# Reading a minibinder's interface with ribosomal protein uL6

Target, large ribosomal subunit protein uL6: MSRIGKLPIAIPSGVEVKVGTEAVEVKGPKGVLVTPTHTELNYAVEDGHVVITRATETRTARAQHGLRRTLLANCIQGVTKGFSKTLEVIGVGYKVAVKGNLVELAVGFSHPVIMEMPEGVEAKVEGQKLTISGTSKEVVGEIAARIRRVRKPEPYKGKGIKYDNEQIRRKAGKSGGK

Starting minibinder: DDDDDDSEEERELERVFRRLERDFDRGDDEDEGEDFRRAIRILRNLPPDVSFRYEFFLQIFAQRFFKRRRRRR

Modelled complex:
Amino acid sequence: MSRIGKLPIAIPSGVEVKVGTEAVEVKGPKGVLVTPTHTELNYAVEDGHVVITRATETRTARAQHGLRRTLLANCIQGVTKGFSKTLEVIGVGYKVAVKGNLVELAVGFSHPVIMEMPEGVEAKVEGQKLTISGTSKEVVGEIAARIRRVRKPEPYKGKGIKYDNEQIRRKAGKSGGK
Amino acid sequence: DDDDDDSEEERELERVFRRLERDFDRGDDEDEGEDFRRAIRILRNLPPDVSFRYEFFLQIFAQRFFKRRRRRR
């Protein structure tokens, strides 16, 4: 039975996909990304699509097929549309600011936490919302996760840094406070 | 997290990433290119769940690598 991983990936206009022996280079309007190949997979560019097929029917080849297809598709989207994650800083007295490539978090520590955004990552603040964007889905995701870990949402009042679509599990029914 | 379970390939990859950082700091474009390609070779052959953990680092160094090359061209 064929796997979904053999479905072609469309190459949008303005995107160049160069298949090398060790890696695929994806070049587009927003930049260039690289994703490694695997020896048990075959890569082909045909009719404005890139196709990844298994050279072998091993368990390793099946696992790698799904991963490499996903990473390549992410590269194509990244160099065209980009990726972003939005975080929300919740709590009285908690603040977020951006100066250039620095993100400053005032979230209850004795000093602000300052984080430098890596190359290819942009931070933008609107009120209490911080948006991290860039070409690599993986980088944007990891940076957003690191920012959230500075002050995870606490279960009683929900104070902290959360993803904008995150549902915070709250403790209920046993508050000792009034 | 739990880095103590690293394989020898993972430890070598981490050494290569540390060398890449030094290559970048020194501005040694030839060594940086060689080390970047070595990192790709190691990473491509790791199991998927292991290799995914290193994707962040690969993309950071890739962005540095390609940005420098584009500026010179």

The site combines nonpolar target residues on the strands (Ala23, Val32, Val34, Pro36) and helices (Leu67, Leu71, Val139, Ile143) with charged ones such as Glu22, Arg68, Glu119 and Glu138. The binder meets it with its second and third helices and the loop between them.

All structures and binding effects here come from computation rather than experiment. Each design is compared with the parent sequence, the best one so far, and every swap is in the binder.

## The second helix and the start of the third

What does Gly33Asp do to the second helix?

Predicted affinity is lower, and the swap is dropped. Gly33 has no steady target contact, and with Asp the complex cannot be modelled confidently, so contacts offer no explanation. Extra negative charge in an already acidic stretch may unsettle the binder.

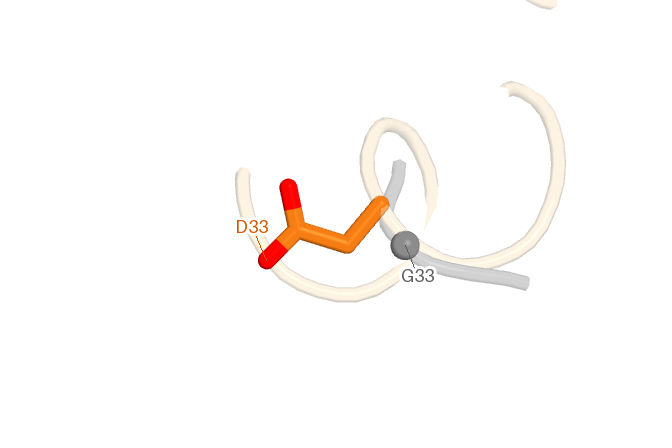
Gly33Asp on the parent's pose, with the old side chain gray and the new one orange; target residues, blue in these close-ups, are too distant to appear. Each close-up shows one of several predicted models, with close polar atoms joined by dashes; the text goes by what most predictions agree on, which may be fewer bonds.

How does Pro48Arg fare at the start of the third helix?

It is predicted to be strongly deleterious and is discarded. Pro48 rests against the target's Ala63, Gln64 and Leu67, whereas the Arg design has no reliable pose. A long, charged side chain probably suits this largely nonpolar patch poorly.

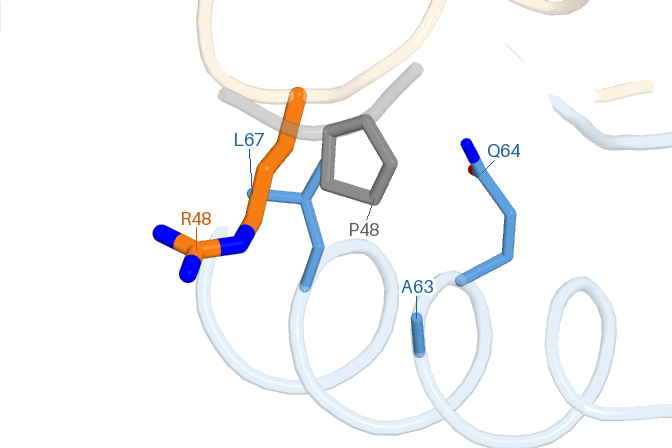
Pro48Arg on the parent's pose, beside target Ala63, Gln64 and Leu67.

What follows from Arg37Leu + Pro48Val?

Predicted affinity is much lower, so neither swap stays. Arg37, in the second helix, only grazes the target's Glu22, while Pro48 covers the patch around Leu67. The new pose is uncertain, and the loss cannot be assigned to either swap.

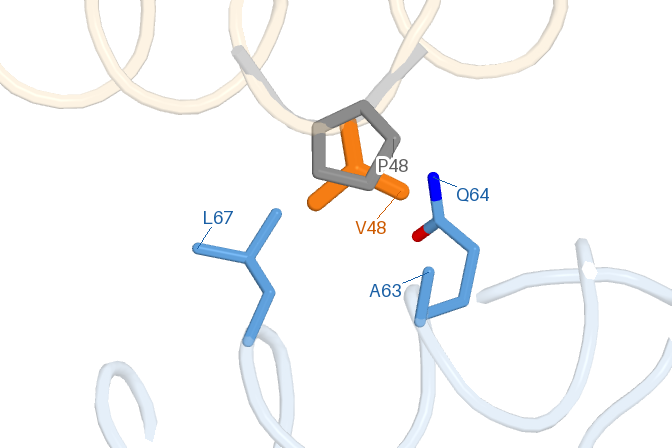
Pro48Val on the parent's pose, with target Ala63, Gln64 and Leu67.

## Along the third helix

What is the effect of Leu58Phe?

Predicted affinity is higher, and this design becomes the parent sequence. Leu58 touches the target's Pro36, and Phe reaches Val34 as well. The broader ring plausibly covers more of the nonpolar strand surface, although binder Phe66 loses touch with target Glu25.

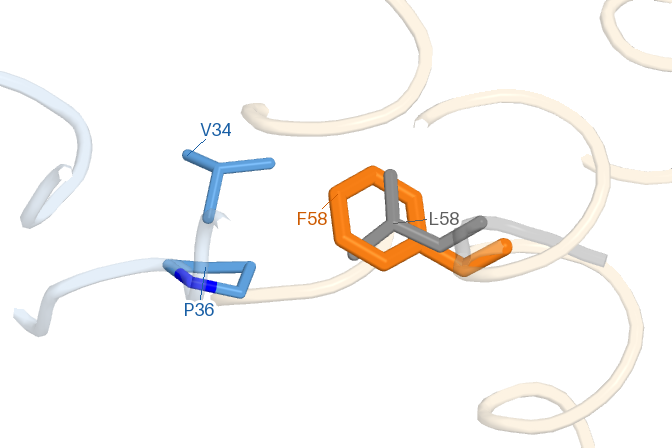
Leu58Phe next to target Val34 and Pro36.

What does Pro48Val do by itself?

The swap is predicted to be deleterious and is not kept. In this parent, Pro48 contacts target Ala63 and Leu67, and Val adds Gln64. Elsewhere, binder Gln63 gains a hydrogen bond to target Thr135 and binder Arg64 meets Glu119, while Phe52 leaves Glu138. These contacts do not readily explain the loss. Proline's rigid ring may help set the start of the helix.

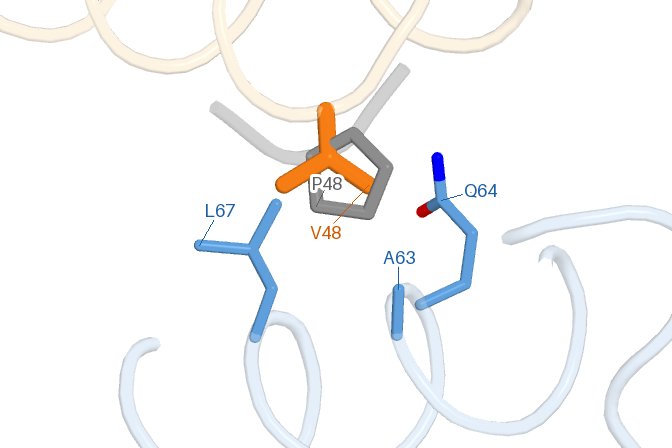
Pro48Val facing target Ala63, Gln64 and Leu67.

Farther along the helix, how does Phe66Ser compare?

Predicted affinity is far lower, and the parent sequence stands. Phe66 lies against the target's Val32 and Val34, which Ser scarcely reaches. A small polar group probably leaves these valines uncovered. Binder Phe36, Ile40 and Leu43 also lose contact with target Val34, Ala23 and Pro36, respectively.

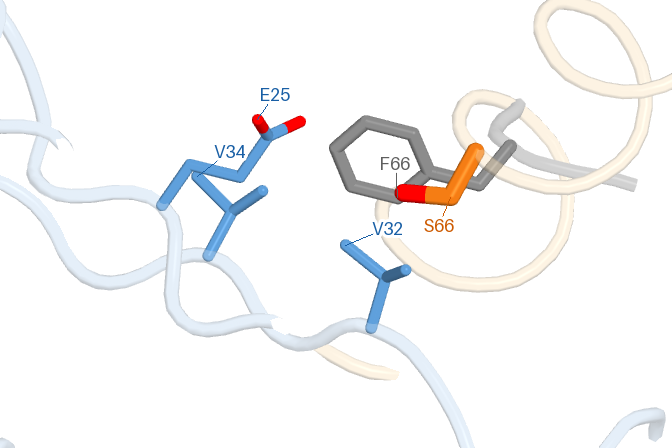
Phe66Ser with target Glu25, Val32 and Val34.

Does Phe52Tyr make a difference?

It is predicted to be neutral, so Phe stays. Both rings sit against the target's Leu71 and Glu138, and the added hydroxyl finds no new partner.

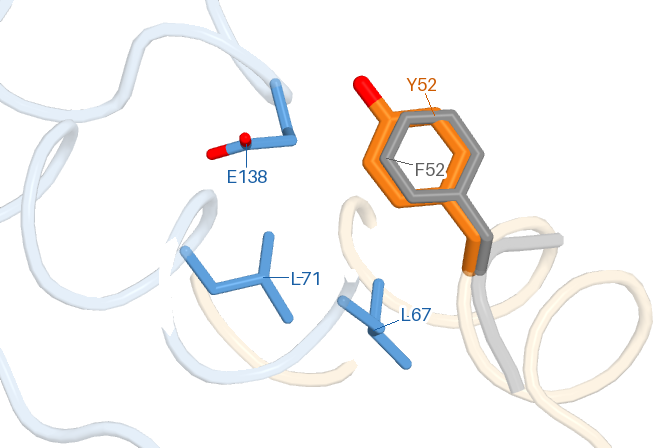
Phe52Tyr among target Leu67, Leu71 and Glu138.

## Facing the target's strands

What happens with Ile40Trp in the second helix?

Predicted affinity is much lower, and the swap is rejected. Ile40 nestles against target Glu22, Ala23 and Pro36, and Trp loses Ala23. Binder Arg41 also loses its salt bridge to Glu22, and Phe36 leaves Val34. New contacts elsewhere, including a salt bridge from binder Glu55 to target Arg68, suggest that the bulky ring shifts the binder.

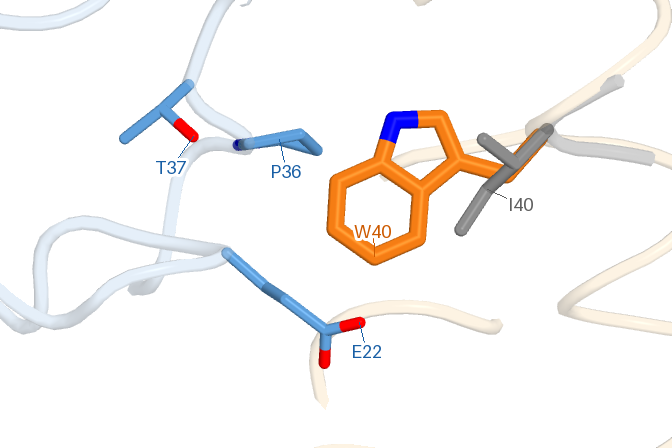
Ile40Trp, with the old binder laid onto the new pose, near target Glu22, Pro36 and Thr37.

And with Ile40Val?

This swap is also predicted to be deleterious, though less severely, and Ile remains. Val keeps target Glu22 and Pro36 but misses Ala23, and binder Phe36 again leaves Val34. With larger and smaller residues both faring worse, Ile appears well matched to the space.

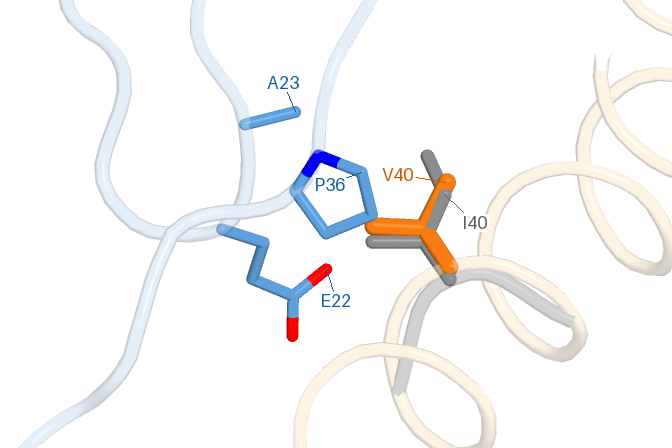
Ile40Val beside target Glu22, Ala23 and Pro36.

How does Phe66Leu change the picture?

Predicted affinity is higher, making this the new parent sequence. Like Phe, Leu covers target Val32 and Val34. Binder Arg69 gains a salt bridge to Glu25, and Arg44 a backbone hydrogen bond to His38.

Binder Phe36, Ile40 and Leu43 lose the same contacts as with Ser66, so those losses alone cannot explain the serine result. Position 66 seems to need nonpolar bulk without needing a ring.

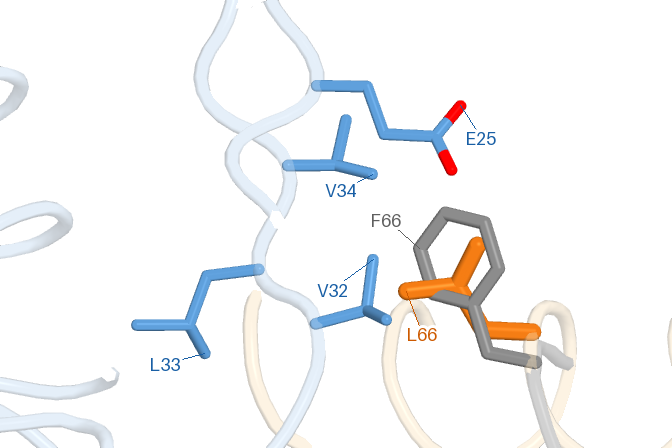
Phe66Leu against target Glu25, Val32, Leu33 and Val34.

## Polar contacts and the connecting loop

What comes of Ser51Asp + Gln59Phe in the third helix?

The pair is predicted to be highly deleterious and is set aside. In the parent, Ser51 hydrogen-bonds to target Arg68, while Gln59 bonds to the backbone of Val34 and touches Ser136. No dependable pose emerges for the variant. Phe cannot make Gln's side-chain hydrogen bond, which may matter, but Asp could also contribute.

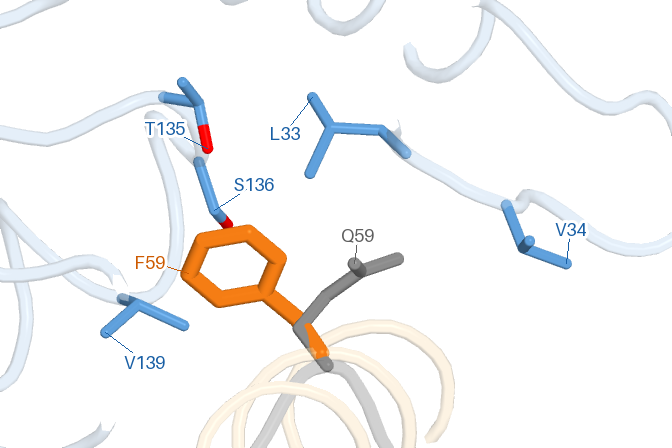
Gln59Phe on the parent's pose, amid target Leu33, Val34, Thr135, Ser136 and Val139.

How about Gln63Trp + Leu66Arg?

Predicted affinity is far lower, and both swaps are dropped. Binder Gln63 hydrogen-bonds to the backbone of target Val32 and touches Glu119, while Leu66 covers Val32 and Val34. The new arrangement is uncertain. Crowding by Trp and a charge against the valines are both plausible causes.

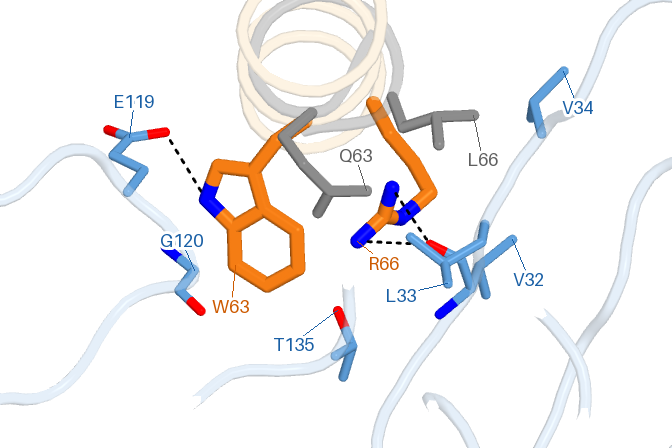
Gln63Trp + Leu66Arg near target Val32, Leu33, Val34, Glu119, Gly120 and Thr135.

What does Leu46Ser + Pro48Ile do where the loop joins the third helix?

With predicted affinity much lower, neither is retained. Leu46 makes a backbone hydrogen bond to target Gln64, and Pro48 meets Ala63 and Leu67. The variant cannot be placed with confidence. The result fits a preference for proline, though losing the nonpolar Leu may matter too.

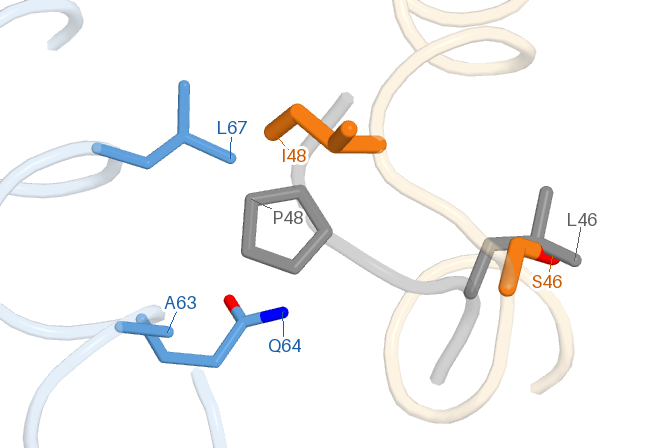
Leu46Ser + Pro48Ile on the parent's pose, by target Ala63, Gln64 and Leu67.

What is the result of Leu43Met + Gln63Ala?

The pair is predicted to be beneficial, and both enter the parent sequence. Leu43, in the second helix, only brushes target Pro36 and Arg68, whereas Met43 makes a backbone hydrogen bond to Arg68. Binder Ala63 keeps the Glu119 contact but gives up the bond to Val32, which thus appears dispensable here.

Binder Ile40 regains Ala23, Leu66 reaches Leu33, and Arg44 trades its His38 bond for one to the Thr37 backbone, while Phe58 loses Val34. The helices may settle differently, but neither swap can be credited alone.

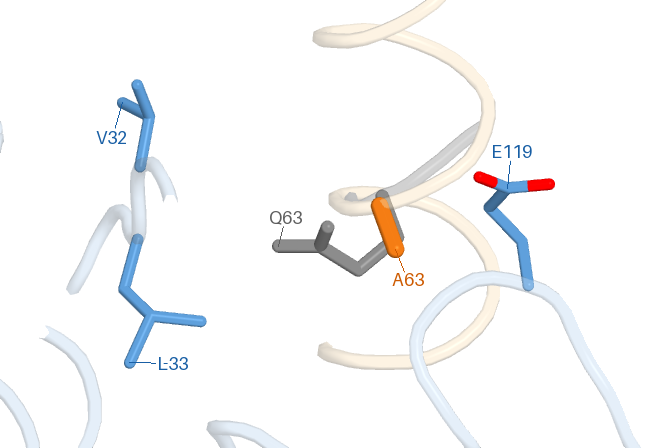
Gln63Ala with target Val32, Leu33 and Glu119.

Does Glu55Gln matter in the third helix?

Predicted affinity is about unchanged, and Glu is kept. Both residues contact target Leu71 and Glu138, and Gln removes the like-charge pairing with Glu138. Binder Met43 gains contact with Pro36, but Ser51 loses its hydrogen bond to Arg68, so the changes may offset each other.

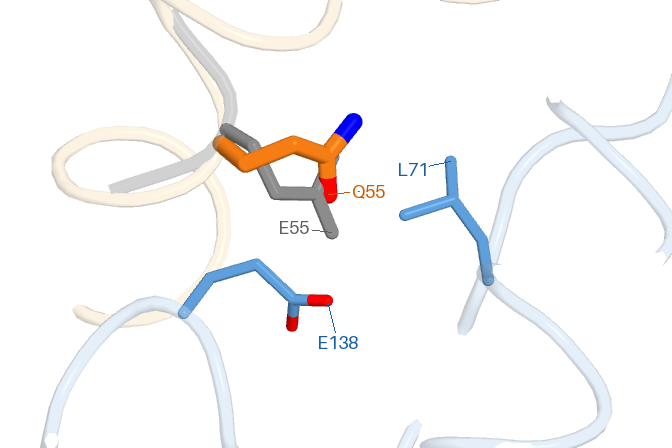
Glu55Gln beside target Leu71 and Glu138.

## The whole interface

The best design carries Leu43Met + Leu58Phe + Gln63Ala + Phe66Leu. Its predicted affinity is far higher than that of the starting binder, and its interface is modelled confidently.

Final sequence: DDDDDDSEEERELERVFRRLERDFDRGDDEDEGEDFRRAIRIMRNLPPDVSFRYEFFFQIFAARFLKRRRRRR

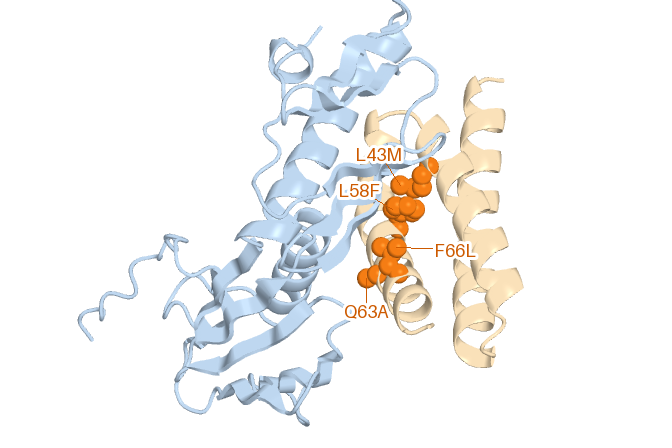
The final complex, with the target pale blue, the binder pale orange and the changed side chains as orange spheres.

Against this target, the predictions favor well-fitted nonpolar side chains on the strands: Ile at binder position 40, Phe at 58 and Leu at 66. They favor Pro at 48, facing target Ala63 and Leu67, and Met43 together with Ala63 in the binder. Position 52 accepts Phe or Tyr, and 55 accepts Glu or Gln. Binder Phe56 and Ile60, never varied, cover the patch around target Val139.

Polar contacts complete the modelled interface. Binder Arg41, Lys67 and Arg69 pair with target Glu22, Glu119 and Glu25, while Arg44, Ser51, Gln59 and the backbones of Met43 and Leu46 supply hydrogen bonds.

The predictions disfavor Asp at 33, Trp or Val at 40, Arg or Val at 48, and Ser at 66. Asp51 with Phe59, Trp63 with Arg66, and Ser46 with Ile48 are disfavored as pairs, as is Leu37 with Val48.